# A nanobody against a Peptoniphilus DUF1659 protein

The nanobody covers a helix, neighboring strands and a loop on the DUF1659 domain-containing protein from Peptoniphilus. This surface is largely hydrophobic, with charged side chains along the helix. Every structure and every effect on binding here is a computational prediction, not a measurement.

Target sequence: MAYTEKAFGAKLKIDFNGGKSANGKDLVKSKTFKNLNTEAAIENIADVADKLAGLVKFEKTAVKKIVEIEIVEG

Starting nanobody: QVQLQESGGGLVQPGGSLRLSCAASGRTVRTSLVSWFRQAPGKEREFVAVAAFDLNITFYADSVQGRFTVSRDDAKNTVYLQMNSLKPEDTAVYYCAIDLKYSRRGDPEYWGQGTQVTVSA

Numbering runs sequentially along each chain, without an antibody scheme, and residues belong to the binder unless labeled as the target's. Each variant is built on, and compared with, the template: the best design so far.

## CDR2 and CDR1 at the target's loop and helix

The first mutation is D to S at position 54 in CDR2, where the backbone hydrogen-bonds to target N37. By the model's reckoning, this variant is a stronger binder, and it becomes the template. Serine keeps the same bond, so its contacts do not explain the gain.

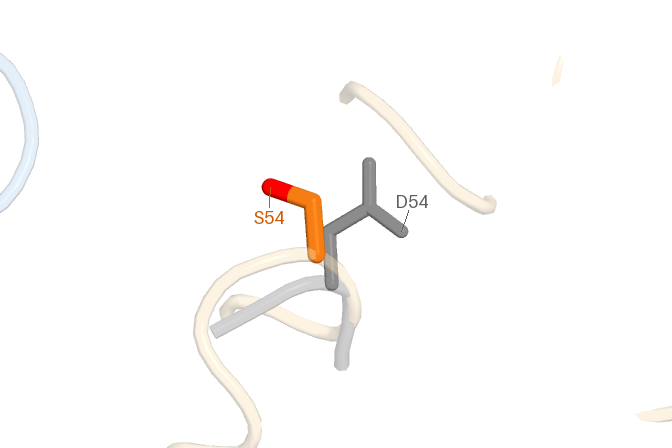
D to S at position 54, with the old side chain gray and the new one orange; target residues, blue in close-ups, are too distant to appear here. The close-ups each come from a single predicted structure, whose polar contacts are dashed; a bond that most other predictions lack is treated as absent in the text.

Next comes L to Y at position 33 in CDR1, where leucine rests against target K51. The prediction is that this may weaken binding, so leucine stays. Tyrosine adds hydrogen bonds to target D47 and the target V48 backbone, but Y102 loses its packing against target N44 and V48, and R105 its salt bridge to target D47. The large ring probably crowds CDR3.

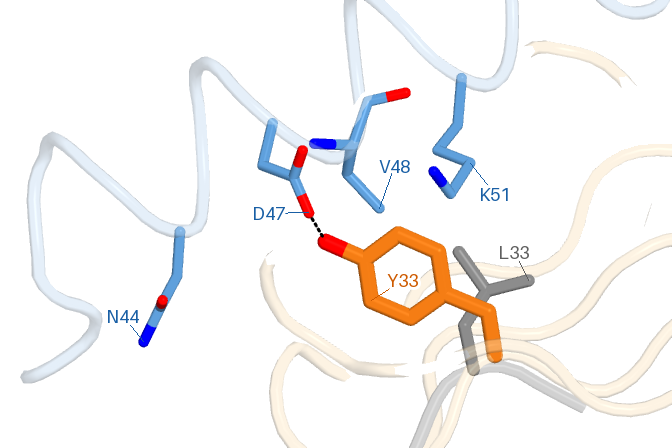
L to Y at position 33, with target N44, D47, V48 and K51.

L to A at position 33 changes the same neighbor of target K51. After this mutation, the binder is expected to bind more loosely, and leucine again stays. Alanine still touches that lysine, but the G106 backbone bond to it disappears, as does the R105 salt bridge. Together, the two variants suggest that a medium-sized side chain here helps seat CDR3.

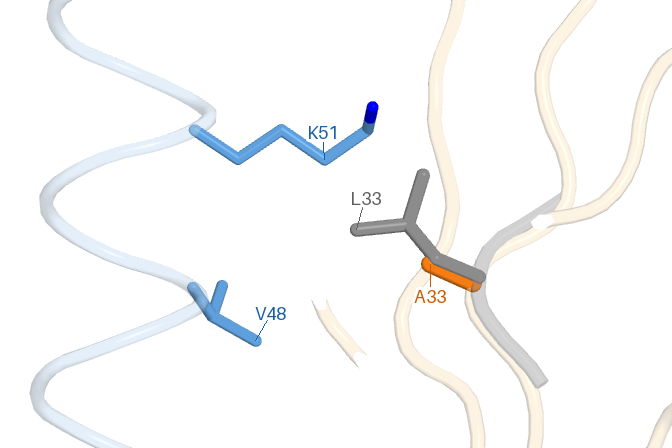
L to A at position 33, with target V48 and K51.

T to I at position 58 alters a CDR2 residue that only grazes target F33. The modeled complex appears about as stable as before, and the template is unchanged. Isoleucine is equally peripheral, which may be why the swap matters little.

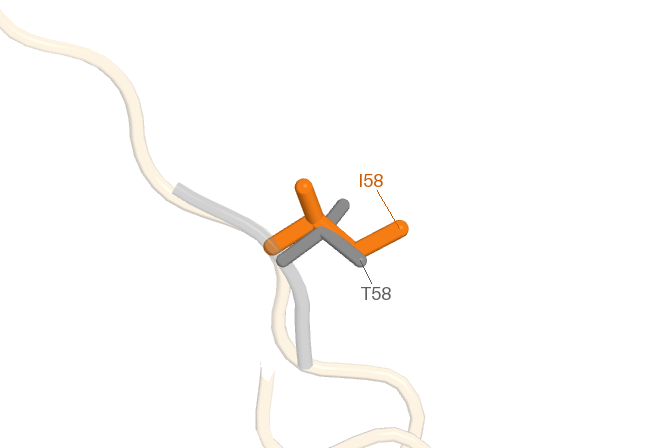
T to I at position 58.

## CDR2, CDR3 and their neighbors around the helix

One variant combines N to G at position 56, T to I at position 58 and G to P at position 106. N56 hydrogen-bonds to the backbone of target N35, T58 skims target F33, and the G106 backbone bonds to target K51. Per the model, the combination probably enhances recognition, and all three mutations join the template. Both bonds are lost, but the R105 backbone takes over at target K51, and R104 forms a salt bridge with target D50 while R105 gives up its own. Proline may stiffen CDR3 and glycine may ease a CDR2 turn, though no single mutation can take the credit.

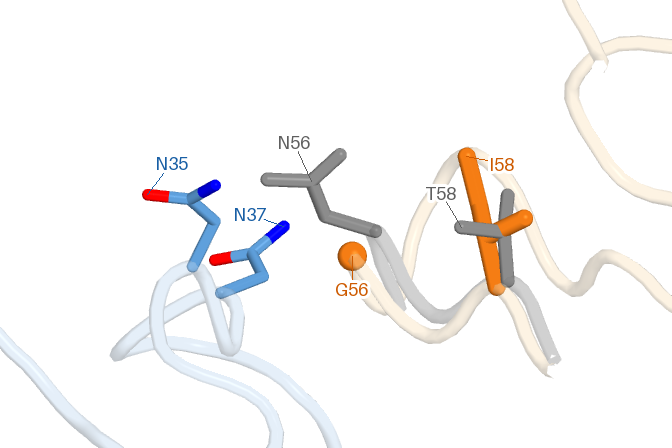
N to G at position 56 and T to I at position 58, with target N35 and N37.

E to D at position 109 shortens a CDR3 residue with no lasting target contact. The model reckons this a stronger binder, and the mutation is kept. Aspartate also stays clear of the target, and small shifts elsewhere, such as V50 moving from target L55 to target L52, offer no clear explanation.

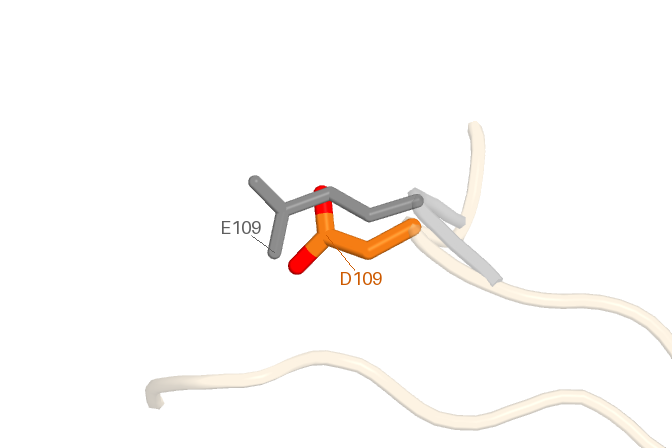
E to D at position 109.

The next variant has L to P at position 33, S to R at position 54 and Y to S at position 102. L33 lies against target V48 and K51, S54 bonds to target N37, and Y102 covers target N44 and V48. Predicted binding is far less potent, and the template stands. The model cannot place this binder reliably; weakened helix packing is one possible cause.

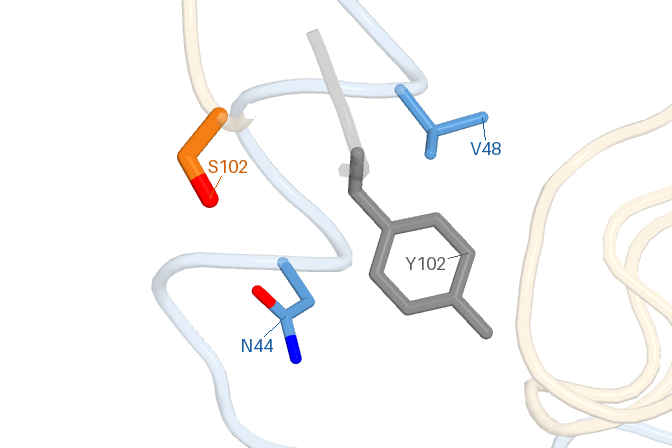
Y to S at position 102, with the variant laid onto the template's pose beside target N44 and V48.

V to I at position 50, G to F at position 56 and R to W at position 105 come together. V50 touches target L52, G56 brushes the target loop, and the R105 backbone bonds to target K51. After these mutations, the binder is predicted to hold far more loosely, and none is kept. I50 meets target K51 and L55, F56 meets target N35 and N37, and W105 keeps the backbone bond. The added bulk may strain the fit, but the culprit is unresolved.

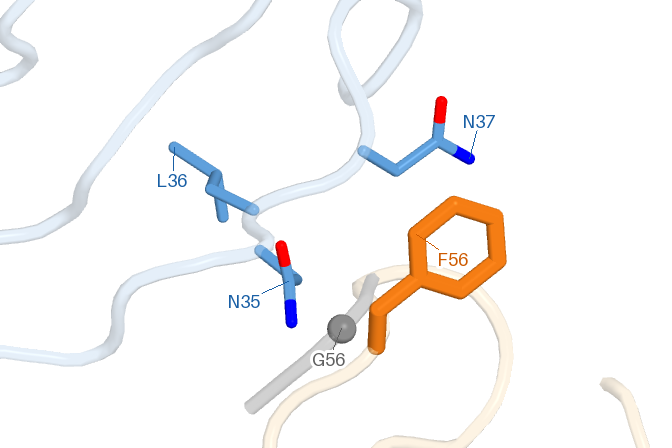
G to F at position 56, with target N35, L36 and N37.

Another variant carries G to L at position 56, I to P at position 57 and Y to H at position 102. G56 borders the target loop, I57 nestles among target L12, F33, L36 and V48, and Y102 lies on the helix. The computed complex appears far less stable, and the variant is dropped. No dependable binding arrangement emerges. Proline could distort CDR2 at a hydrophobic anchor, although its effect is not isolated.

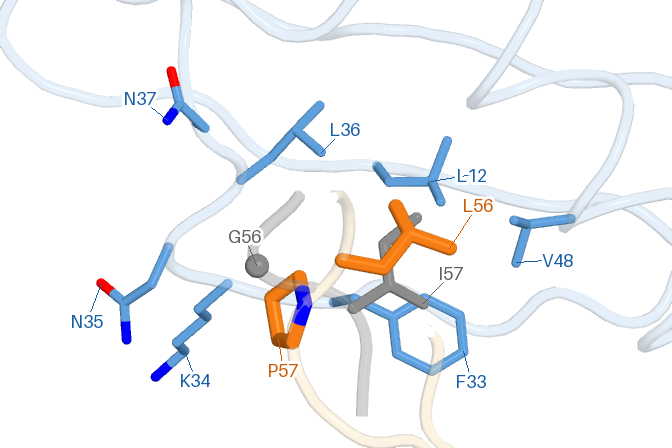
I to P at position 57 and G to L at position 56, with target residues including L12, F33, L36 and V48.

Y to H at position 102 now appears alone, replacing the ring on target N44 and V48. Per the model, it probably impairs recognition severely, so tyrosine stays. Histidine only skims target N44 and D47, and R104 loses a salt bridge to target D47. The smaller, more polar ring seems unable to cover this patch, which could account for much of the preceding result.

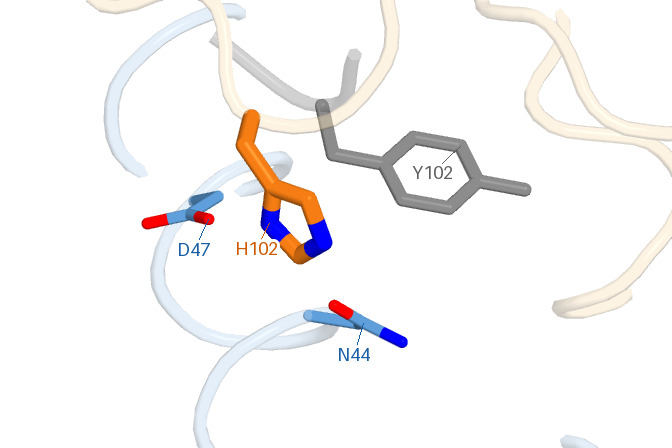
Y to H at position 102, with the template laid onto the new pose beside target N44 and D47.

L to Q at position 33 revisits the leucine against target V48 and K51. By the model's reckoning, this binder is about as good as the template, which is retained. Glutamine keeps only the lysine contact. Set beside alanine and tyrosine, it suggests that size matters more here than hydrophobicity.

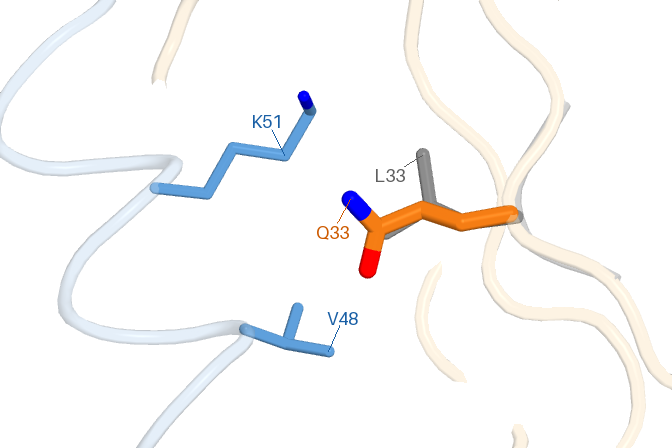
L to Q at position 33, with target V48 and K51.

Next are A to P at position 52, F to R at position 59 and Y to M at position 102. A52 grazes target V48, F59 sits among target K31, F33, L52 and V56, and Y102 rests on the helix. The model suggests these may render binding far weaker, and they are discarded. The binder's placement becomes uncertain. Arginine would plausibly suit a hydrophobic site beside a lysine poorly, but either other mutation could contribute.

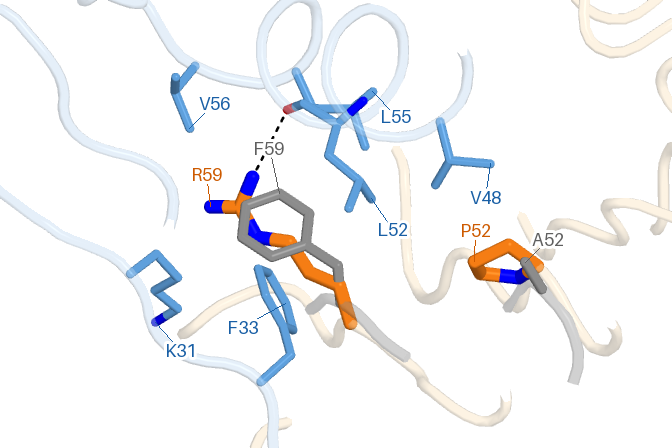
F to R at position 59 and A to P at position 52, with target K31, F33, V48, L52, L55 and V56.

R to Q at position 105 changes a residue whose backbone bonds to target K51. Afterward, the nanobody is expected to bind much as before, and the template keeps arginine. The bond survives, presumably because it needs no particular side chain.

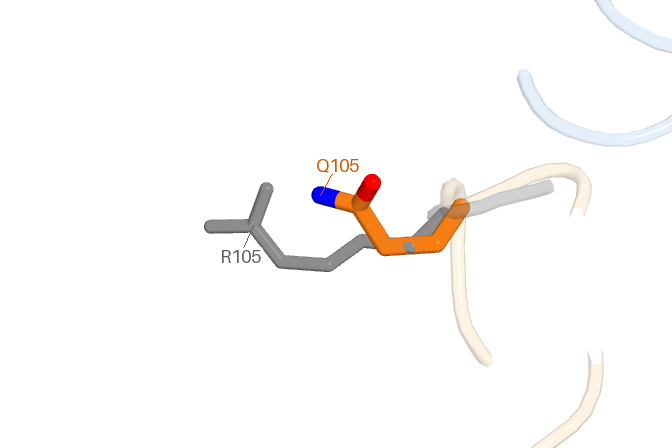
R to Q at position 105.

## CDR2 along the hydrophobic surface

S to Y at position 54, I to Y at position 57 and Y to V at position 102 are combined. The old residues meet target N37, the hydrophobic cluster around target F33, and the helix, respectively. With these mutations, the modeled complex appears far less stable, and the template stands. There is no trustworthy pose to inspect, but Y57 may overfill its site while V102 underfills its own.

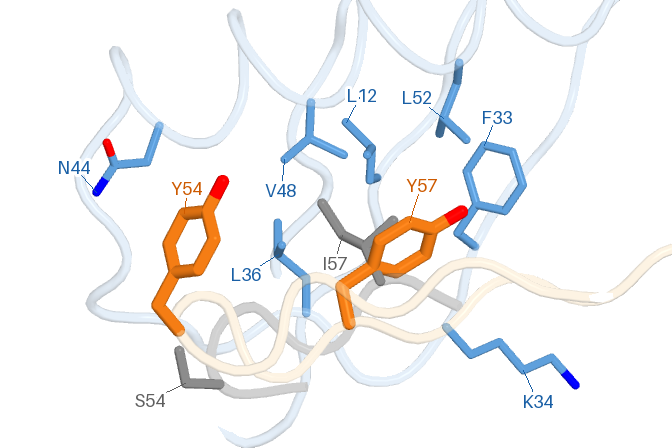
I to Y at position 57 and S to Y at position 54, with target residues including L12, F33, L36, N44 and V48.

L to T at position 55 replaces a leucine that touches target A40 and N44 and pairs backbones with target N37. Per the model, recognition probably suffers greatly, so leucine stays. Threonine preserves those contacts, although V50 loses target L52 and R104 loses target D47. A shorter, polar side chain may fill the site less well and shift the binder.

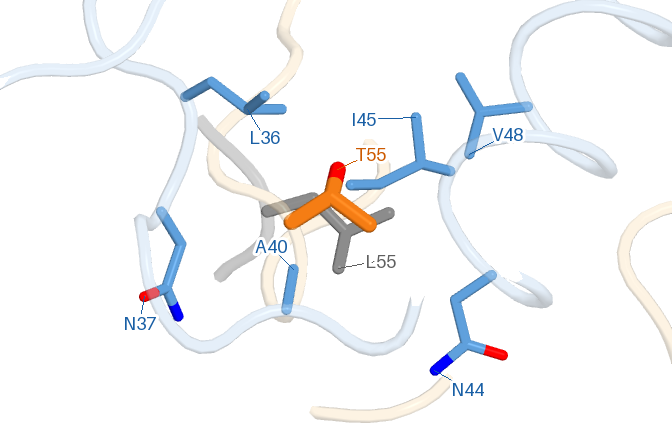
L to T at position 55, with target residues including N37, A40 and N44.

S to Y at position 54, L to E at position 55 and G to V at position 56 rewrite the stretch beside target N37, A40 and N44. The model rates this a far weaker binder, and it is set aside. Y54 reaches target N44 and V48, and E55 hydrogen-bonds to target N44. However, the pose shifts, and the bonds to target N37 vanish along with the salt bridge from D99 to target K51. The new contacts apparently cannot repay those losses.

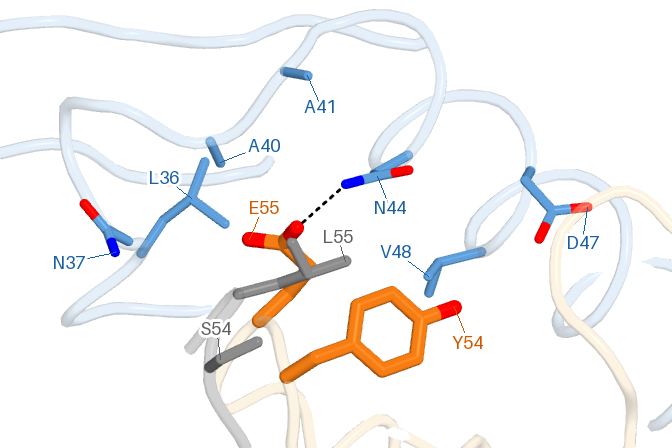
L to E at position 55 and S to Y at position 54, with target residues including N37, A40, N44 and V48.

V to W at position 50 replaces the valine touching target L52. This is predicted to make binding far less potent, and valine stays. Tryptophan spreads across target V48, K51, L52 and L55, while framework F37 loses target L55. The ring may wedge the partners apart despite touching more residues.

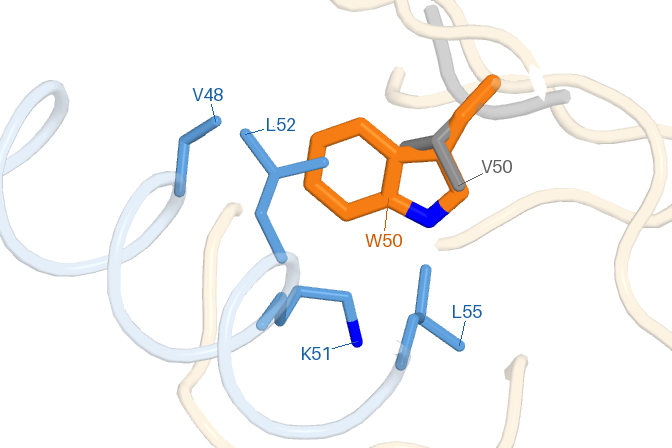
V to W at position 50, with target V48, K51, L52 and L55.

## The whole interface

The best design carries D to S at position 54, N to G at position 56, T to I at position 58, G to P at position 106 and E to D at position 109. It is predicted to bind far better than the starting nanobody, with moderate confidence in the modeled interface.

Final nanobody: QVQLQESGGGLVQPGGSLRLSCAASGRTVRTSLVSWFRQAPGKEREFVAVAAFSLGIIFYADSVQGRFTVSRDDAKNTVYLQMNSLKPEDTAVYYCAIDLKYSRRPDPDYWGQGTQVTVSA

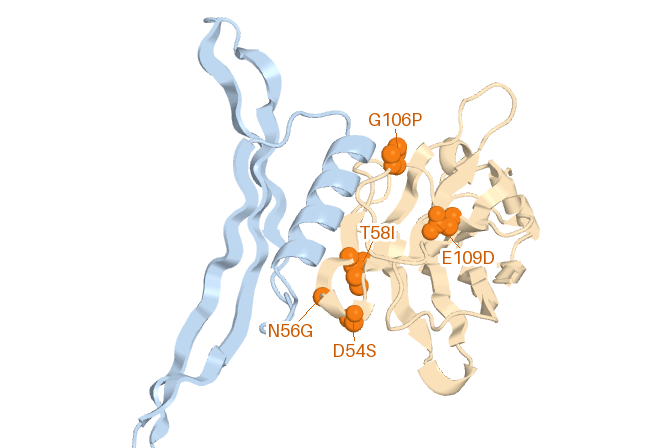
The final complex, with the target pale blue, the binder pale orange and the mutated side chains as orange spheres.

The predictions favor a hydrophobic center, with I57 and F59 between the target's strands and helix, and framework F37 and F47 against target L55. Around it, they favor leucine at binder position 55, tyrosine at 102, and CDR2 backbone bonds to target N37. Complementary charges line the helix, with D99 facing target K51 and R104 facing target D47 and D50. Binder position 33 appears to want a medium-sized side chain, and position 50 a compact hydrophobic one. The predictions argue against large rings at those two sites, against smaller polar replacements for L55 or Y102, and against adding contacts that displace the ones already seating the binder.